A nanobody interface on the ribonuclease VapC

A tryptophan on a helix of the bacterial ribonuclease VapC is the landmark of the site studied here, flanked by small residues and a nearby loop. The binder is a nanobody, numbered sequentially along its chain. All structures and changes in binding come from computational modelling, not measurement.

Target sequence: MILIDTSVWISLYRKDKAEIGQKMWALTAANEAALCGQVWVEFVGGFRKKDQRKEYEKLLKAYPFLDTSREAYEKAAEFLANHPRLGAGDAIIAATAVTQKVPLLTLDHDFKVLEKEGLEIISSAP

Starting nanobody: QVQLVESGGGLVQAGGSLRLSCAASGFTVSDRNMYWYRQAPGKEREWVAAILLLFDSTEYADSVKGRFTISRDNAKNTVYLQMNSLKPEDTAVYYCYVYVGRDYWGQGTQVTVSA

In silico complex, binder last:
């Protein structure tokens, strides 16, 4: 399982990076792509139109879902305390990946600082 | 009460064909990503084929590409795996899989390909 960050879902929606489309297709086909609650909120909550939210919720419901535990929230708080420029959403996503022992696929460079905290980041290159 | 029931397995000579069926209940097959996996004796379960919501697409493991076709019949709420040009290496128990809030597996159907 690989946790798919919000930035990747946005890239799919925008169709702005062919290599991300191909990567996500391969991961989805192999049943290796998962998401978490924070990703759901960030991605779906970005659509103002209810019909768009319903469409994307149908897509996301087809993916495995990784729960964010109390331990993950505690870890996220540690990430924020140690890395003050990190956003709370990124901290929660990263902590979910770390506690679930799965790598993260992201286009957001802000996660790089968390590799030393045990976050494994998957390359977006082929 | 999600349930998957595979059928259509059997013994076939190399070069032959089989069609596997996965009858689903408790969800609508057209609303989900549906997958076929297989497990040969002494080996780990491996992905074979998928029919996806993403891009309304299908995809196959390299070892079966061009020989196997995944499809669905929404009226019967059933997913199929058409297996052509079968090889002894295709001998395995074939499983249907879906994610509906959690993982669901069928009980599997045996496919045996004799040389």
């Amino acid at each position: 399982m690989i946790l798919i960050d919000t930035s990747v879902w946005i890239s799919l929606y925008r169709k702005d990076k062919a290599e991300i489309g191909q990567k996500m297709w391969a991961l989805t086909a192999a049943n290796e792509a998962a998401l978490c609650g924070q990703v759901w909120v960030e991605f779906v909550g970005g659509f103002r139109k209810k019909d768009q939210r319903k469409e994307y919720e149908k897509l996301l419901k087809a993916y495995p879902f990784l729960d964010t535990s109390r331990e993950a929230y505690e870890k996220a708080a540690e990430f924020l305390a140690n890395h003050p420029r990190l956003g709370a959403g990124d901290a929660i996503i990263a902590a979910t990946a770390v506690t679930q022992k799965v790598p993260l696929l992201t286009l957001d460079h802000d996660f790089k600082v968390l590799e030393k905290e045990g976050l494994e980041i998957i390359s977006s290159a082929p | 009460q999600v349930q998957l029931v595979e059928s259509g397995g059997g013994l076939v000579q190399a070069g032959g064909s089989l069609r596997l069926s996965c009858a689903a209940s408790g969800f609508t097959v057209s609303d989900r990503n549906m997958y076929w996996y297989r497990q040969a004796p002494g080996k780990e379960r491996e992905w074979v084929a998928a029919i996806l919501l993403l891009f309304d697409s299908t995809e196959y493991a390299d070892s079966v590409k061009g020989r196997f076709t995944i499809s669905r019949d929404n009226a019967k709420n059933t997913v199929y795996l058409q297996m052509n040009s079968l090889k002894p290496e295709d001998t395995a128990v074939y499983y249907c899989y879906v994610y509906v809030g959690r993982d669901y597996w069928g009980q599997g159907t045996q496919v045996t390909v004799s040389a």

The starting design, which is the first lead, lays CDR2 against the target's Trp25, Thr28 and Ala29. CDR1 reaches the target's Lys58 and Lys61, and CDR3 meets its loop residues. Each step changes the nanobody and is compared with the current lead.

Changing tyrosine 99 to leucine in CDR3 is predicted to disfavor binding strongly. Tyr99 rests against the target's Tyr63 and Pro64 and hydrogen bonds to the backbone of Phe65. With leucine, no reliable complex emerges, suggesting that this loop needs the ring, its hydroxyl or both.

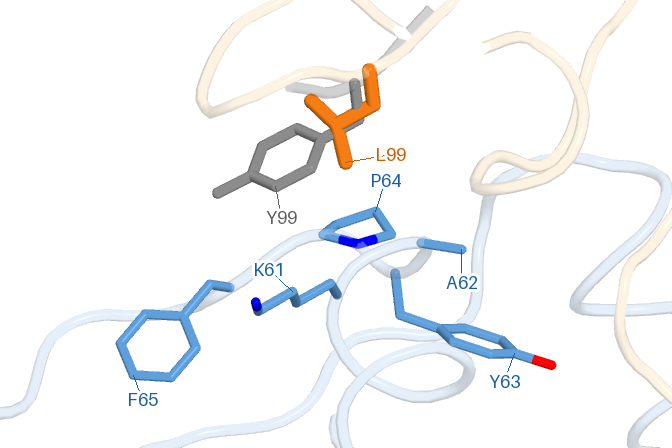
Tyrosine 99 to leucine beside target Tyr63, Pro64 and Phe65, with the old side chain gray, the new one orange and target residues blue. Each close-up shows one of several predicted models, with close polar atoms joined by dashes; the description keeps to bonds found in a majority of the models.

Together, asparagine 33 to arginine, leucine 52 to lysine and serine 57 to leucine are computed to be very negative for binding. Asn33 in CDR1 only grazes the target, while in CDR2 Leu52 covers target Thr28 and Ala29 and Ser57 hydrogen bonds to Trp25. The variant has no dependable placement. Charge on a largely nonpolar patch may hurt, but the changes cannot be separated.

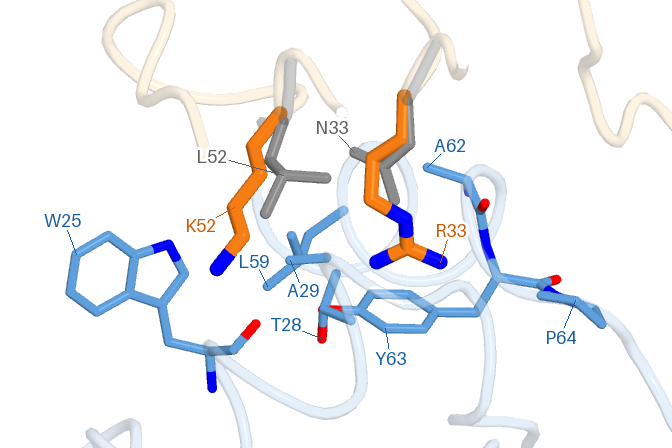
Asparagine 33 to arginine and leucine 52 to lysine, overlaid on the earlier pose near target Trp25, Thr28 and Ala29.

The variant with leucine 52 to isoleucine, threonine 58 to arginine and aspartate 103 to serine looks, in the model, like a much worse binder. Its position is uncertain. Of the replaced residues only Leu52 makes substantial contact, since Thr58 just brushes target Trp25 and Asp103 in CDR3 has no stable partner. Isoleucine's branching might fit poorly, though this is not tested alone.

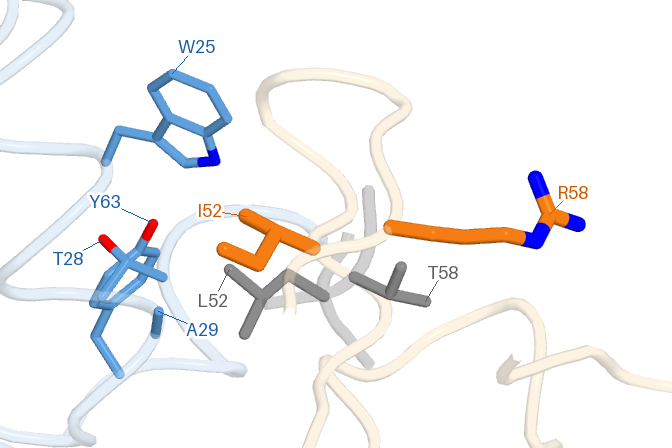
Leucine 52 to isoleucine and threonine 58 to arginine near target Trp25, Thr28 and Ala29.

For aspartate 31 to phenylalanine, tyrosine 35 to threonine and tyrosine 97 to alanine, the model expects binding to fall sharply. In CDR1, Asp31 forms a salt bridge with target Lys58 and Tyr35 bonds to the backbone of Thr28. In CDR3, Tyr97 bonds to target Asn31. Replacing all three polar partners leaves no convincing complex.

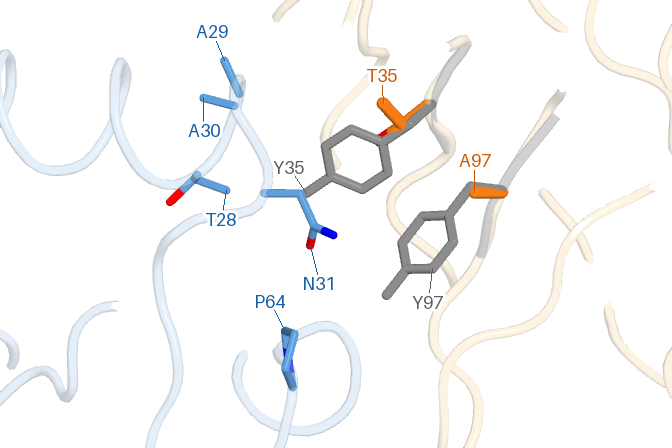
Tyrosine 35 to threonine and tyrosine 97 to alanine, overlaid on the earlier pose near target Thr28, Ala29 and Asn31.

If phenylalanine 55 to leucine is introduced in CDR2, the predicted verdict is severe impairment. Phe55 only skims the target's Leu12, Gly21 and Trp25, yet the variant cannot be placed reliably. These light contacts do not explain so large a loss.

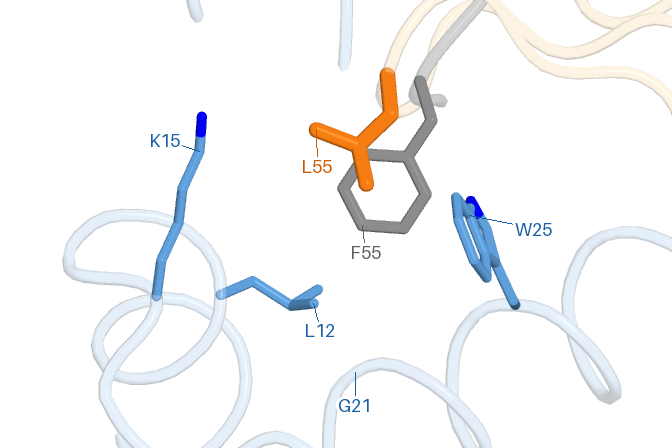
Phenylalanine 55 to leucine near target Leu12, Gly21 and Trp25.

With tyrosine 97 to arginine, modelled binding would probably be badly compromised. Tyr97 both lies against and hydrogen bonds to target Asn31, whereas the arginine variant finds no settled position. A flexible, charged donor is apparently no substitute for the ring.

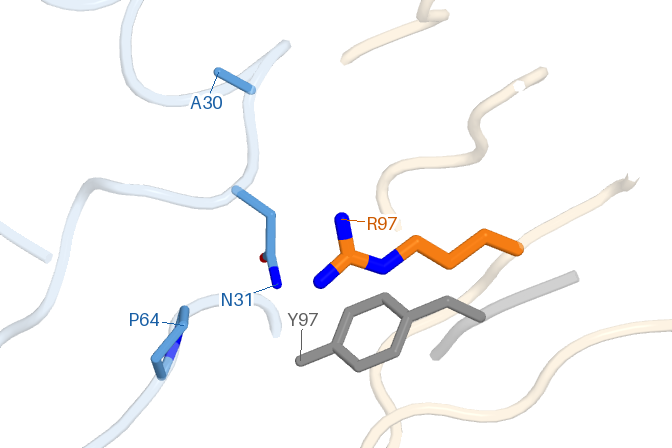
Tyrosine 97 to arginine near target Ala30, Asn31 and Pro64.

Applied together, arginine 32 to glycine, threonine 58 to isoleucine and glutamate 59 to glutamine strongly favor predicted binding, and all are carried forward. In CDR1, Arg32's bond to the backbone of target Lys61 gives way to glycine's faint touch on Ala62. Ile58 still only brushes target Trp25, Gln59 keeps glutamate's contacts with Trp25 and Ala29, and the binder's Ala50 leaves Ala29. Removing charges near target lysines and nonpolar surface may help, but no single change can be credited.

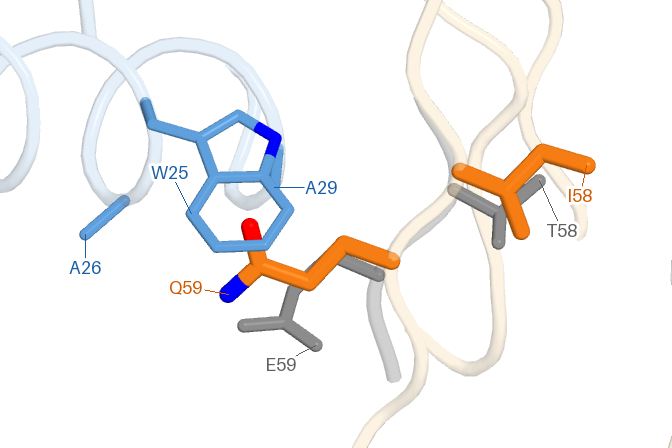
Glutamate 59 to glutamine and threonine 58 to isoleucine near target Trp25, Ala26 and Ala29.

Asparagine 33 to leucine is computed to be strongly negative for binding against the current lead. Asn33 sits loosely by the target's Thr28, Ala62 and Tyr63, and leucine yields no trustworthy complex. The two are similar in size, so the polar amide may matter.

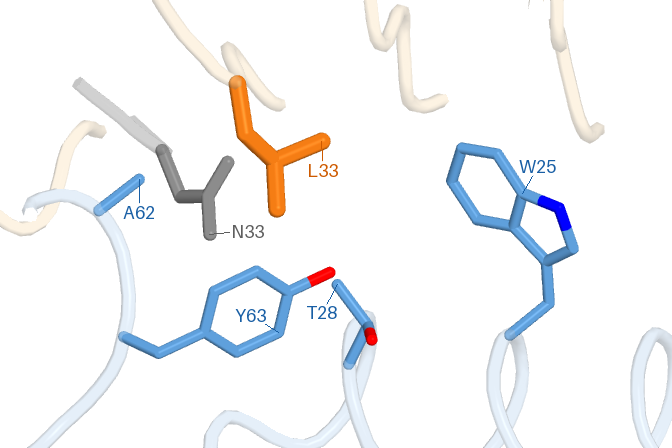
Asparagine 33 to leucine near target Thr28, Ala62 and Tyr63.

The variant combining phenylalanine 55 to tyrosine, serine 57 to alanine and tyrosine 97 to serine looks far weaker in the prediction. It adds a hydroxyl to the ring now lying on target Gly21 and Trp25, removes the one that bonds to Trp25, and takes away the ring at Asn31. Any of these could explain its uncertain placement.

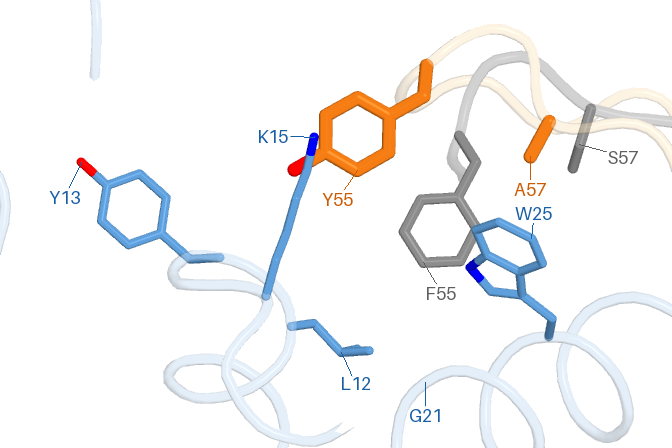
Phenylalanine 55 to tyrosine and serine 57 to alanine near target Leu12, Gly21 and Trp25.

For tyrosine 35 to threonine alone, the model expects binding to rise, and the change is kept. Tyrosine's contacts with target Thr28, Ala29 and Asn31 shrink to a light touch on Ala29. Nearby binder residues shift: Asn33 gains contact with target Thr28 and a bond to the Ala62 backbone, while Trp47 gains Ala30 and loses its bond to Ala29. A smaller residue may let the surfaces settle better. The change fared badly alongside two others earlier, which shows how a combination can hide a useful component.

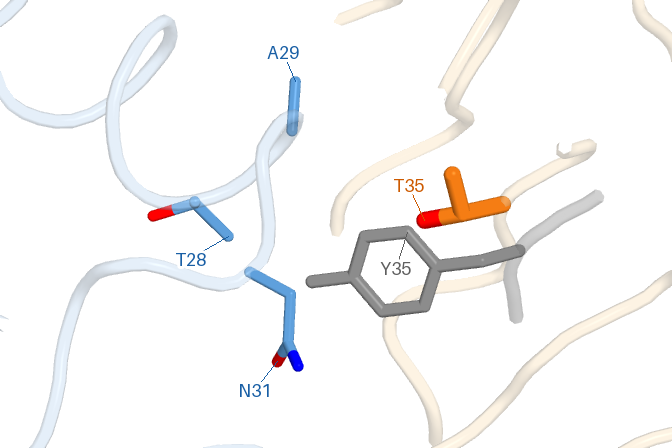
Tyrosine 35 to threonine near target Thr28, Ala29 and Asn31.

Introducing asparagine 33 to valine brings a large predicted impairment. Valine cannot make Asn33's side-chain bond to the backbone of target Ala62, and no reliable complex forms. Leucine fared badly before that bond appeared, so a broader need for a small polar residue seems likely.

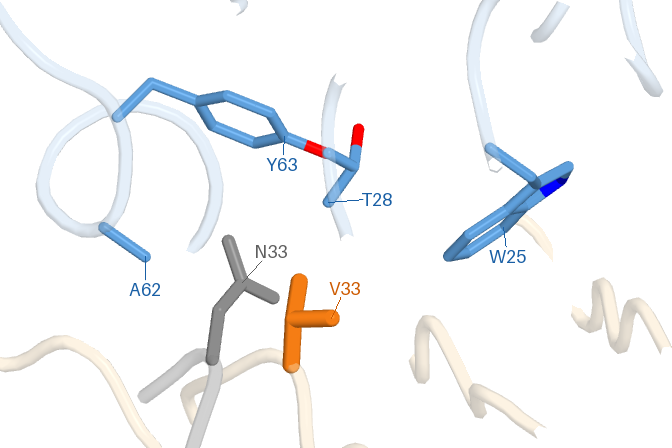
Asparagine 33 to valine near target Thr28, Ala62 and Tyr63.

With asparagine 33 to valine, phenylalanine 55 to threonine and tyrosine 97 to serine, computed binding would probably be severely compromised. The variant, again without a clear position, gives up Asn33's amide, the ring against target Leu12, Lys15 and Trp25, and the ring at Asn31. Valine alone is already damaging, so little is learned about the others.

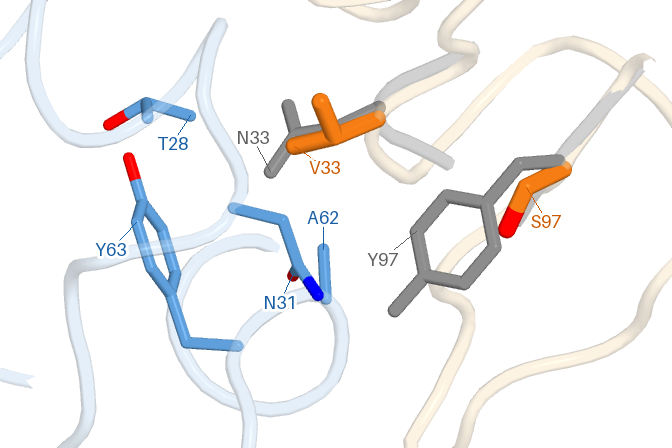
Asparagine 33 to valine and tyrosine 97 to serine, overlaid on the earlier pose near target Thr28, Asn31 and Ala62.

Serine 57 to tyrosine strongly disfavors predicted binding. Both residues lie against target Trp25, but with tyrosine the backbone of the binder's Leu54 loses its hydrogen bond to that tryptophan. The bulky ring plausibly pushes CDR2 out of position.

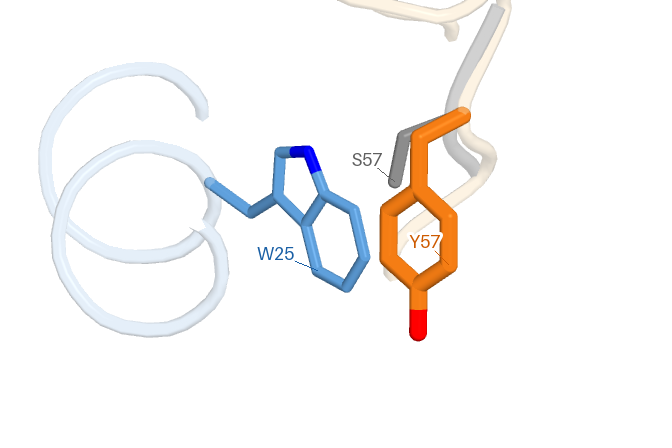
Serine 57 to tyrosine beside target Trp25.

Glycine 32 to methionine is computed to be markedly negative for binding. Methionine presses on target Ala62, which glycine hardly reaches, and the binder's Thr35 gains a bond to Asn31, but Asn33 loses its bond to Ala62. A long side chain may crowd this spot or restrict CDR1, consistent with the earlier gain when arginine was among the residues replaced.

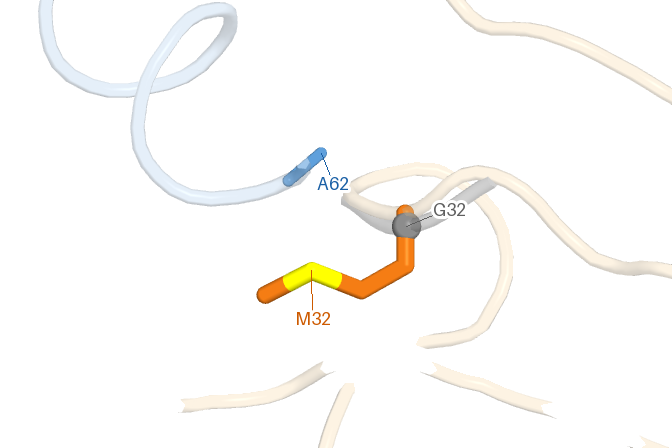
Glycine 32 to methionine beside target Ala62.

The leucine 54 to tryptophan variant looks like a better binder in the model and becomes the current lead. Leu54, in CDR2, touches the target's Leu12, Met24, Trp25 and Leu59. Tryptophan keeps Leu12 and Leu59 and reaches Trp9, Tyr13, Phe43 and Tyr56, while the binder's Phe55 takes up Met24 and Thr35 bonds to Asn31. Filling this aromatic pocket appears to outweigh losing the backbone bond to Trp25 and Asn33's bond to Ala62.

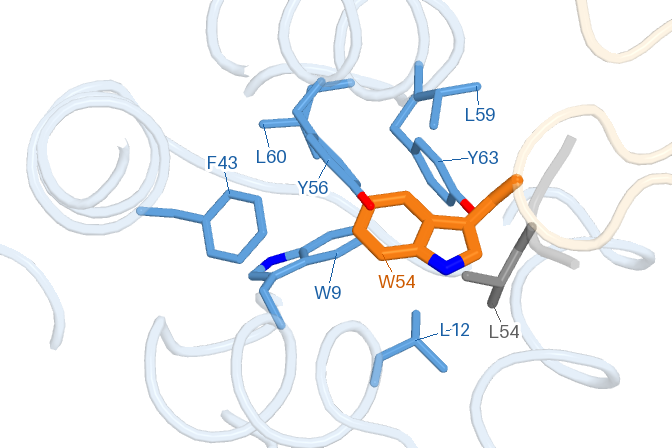
Leucine 54 to tryptophan among target Trp9, Leu12, Phe43, Tyr56 and Leu59.

For threonine 35 to glycine, the model expects binding to fall steeply. Glycine has no lasting target contact, and the bonds from both Thr35 and the framework's Tyr37 to target Asn31 disappear. Bonds gained by the binder's Asn33, Trp47 and Tyr97 do not compensate. Position 35 seems to suit something smaller than tyrosine that still offers a polar group.

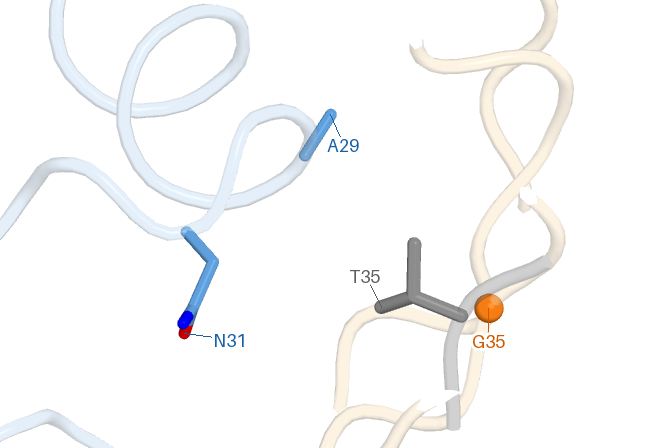
Threonine 35 to glycine near target Ala29 and Asn31.

If alanine 50 to histidine, phenylalanine 55 to leucine and serine 57 to arginine are introduced, the forecast is severe impairment. Ala50 fits against target Ala29, Phe55 covers Leu12, Met24, Trp25 and Thr28, and Ser57 bonds to Trp25. The variant has no credible placement. Crowding at positions 50 and 57 is possible, although leucine at 55 was harmful by itself earlier.

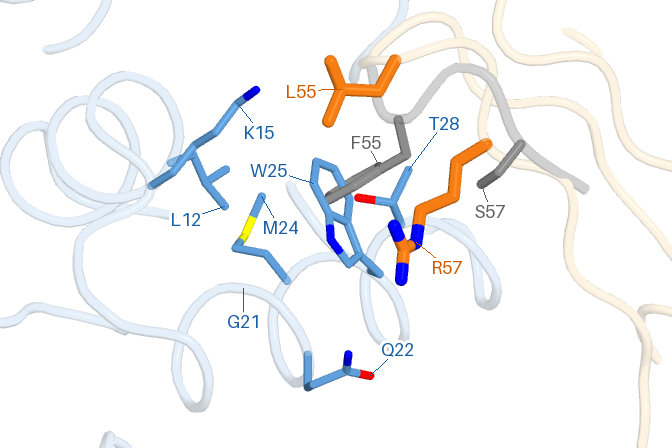
Phenylalanine 55 to leucine and serine 57 to arginine near target Leu12, Met24, Trp25 and Thr28.

The best design overall carries Gly32, Thr35, Trp54, Ile58 and Gln59. It is predicted to bind far better than the start, with a confidently modelled interface.

Final nanobody: QVQLVESGGGLVQAGGSLRLSCAASGFTVSDGNMTWYRQAPGKEREWVAAILLWFDSIQYADSVKGRFTISRDNAKNTVYLQMNSLKPEDTAVYYCYVYVGRDYWGQGTQVTVSA

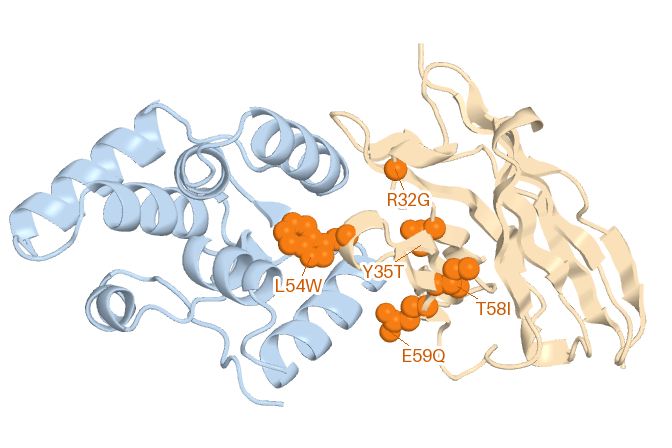
The final complex, with the target pale blue, the binder pale orange and side chains that differ from the start as orange spheres.

The predictions favor a binder that fills the target's aromatic pocket with tryptophan at position 54 and surrounds its Trp25 with Leu52, Phe55, a small polar Ser57 and Gln59. The binder's Trp47 and compact Ala50 cover target Ala29, while Thr35, Tyr37 and Tyr97 gather around target Asn31. Binder Tyr99 holds the loop from Tyr63 to Phe65, and binder Asp31 pairs with target Lys58. The same predictions argue against long side chains at 32, bulk at 57, nonpolar residues at 33, glycine at 35, and replacing the rings at 55, 97 or 99.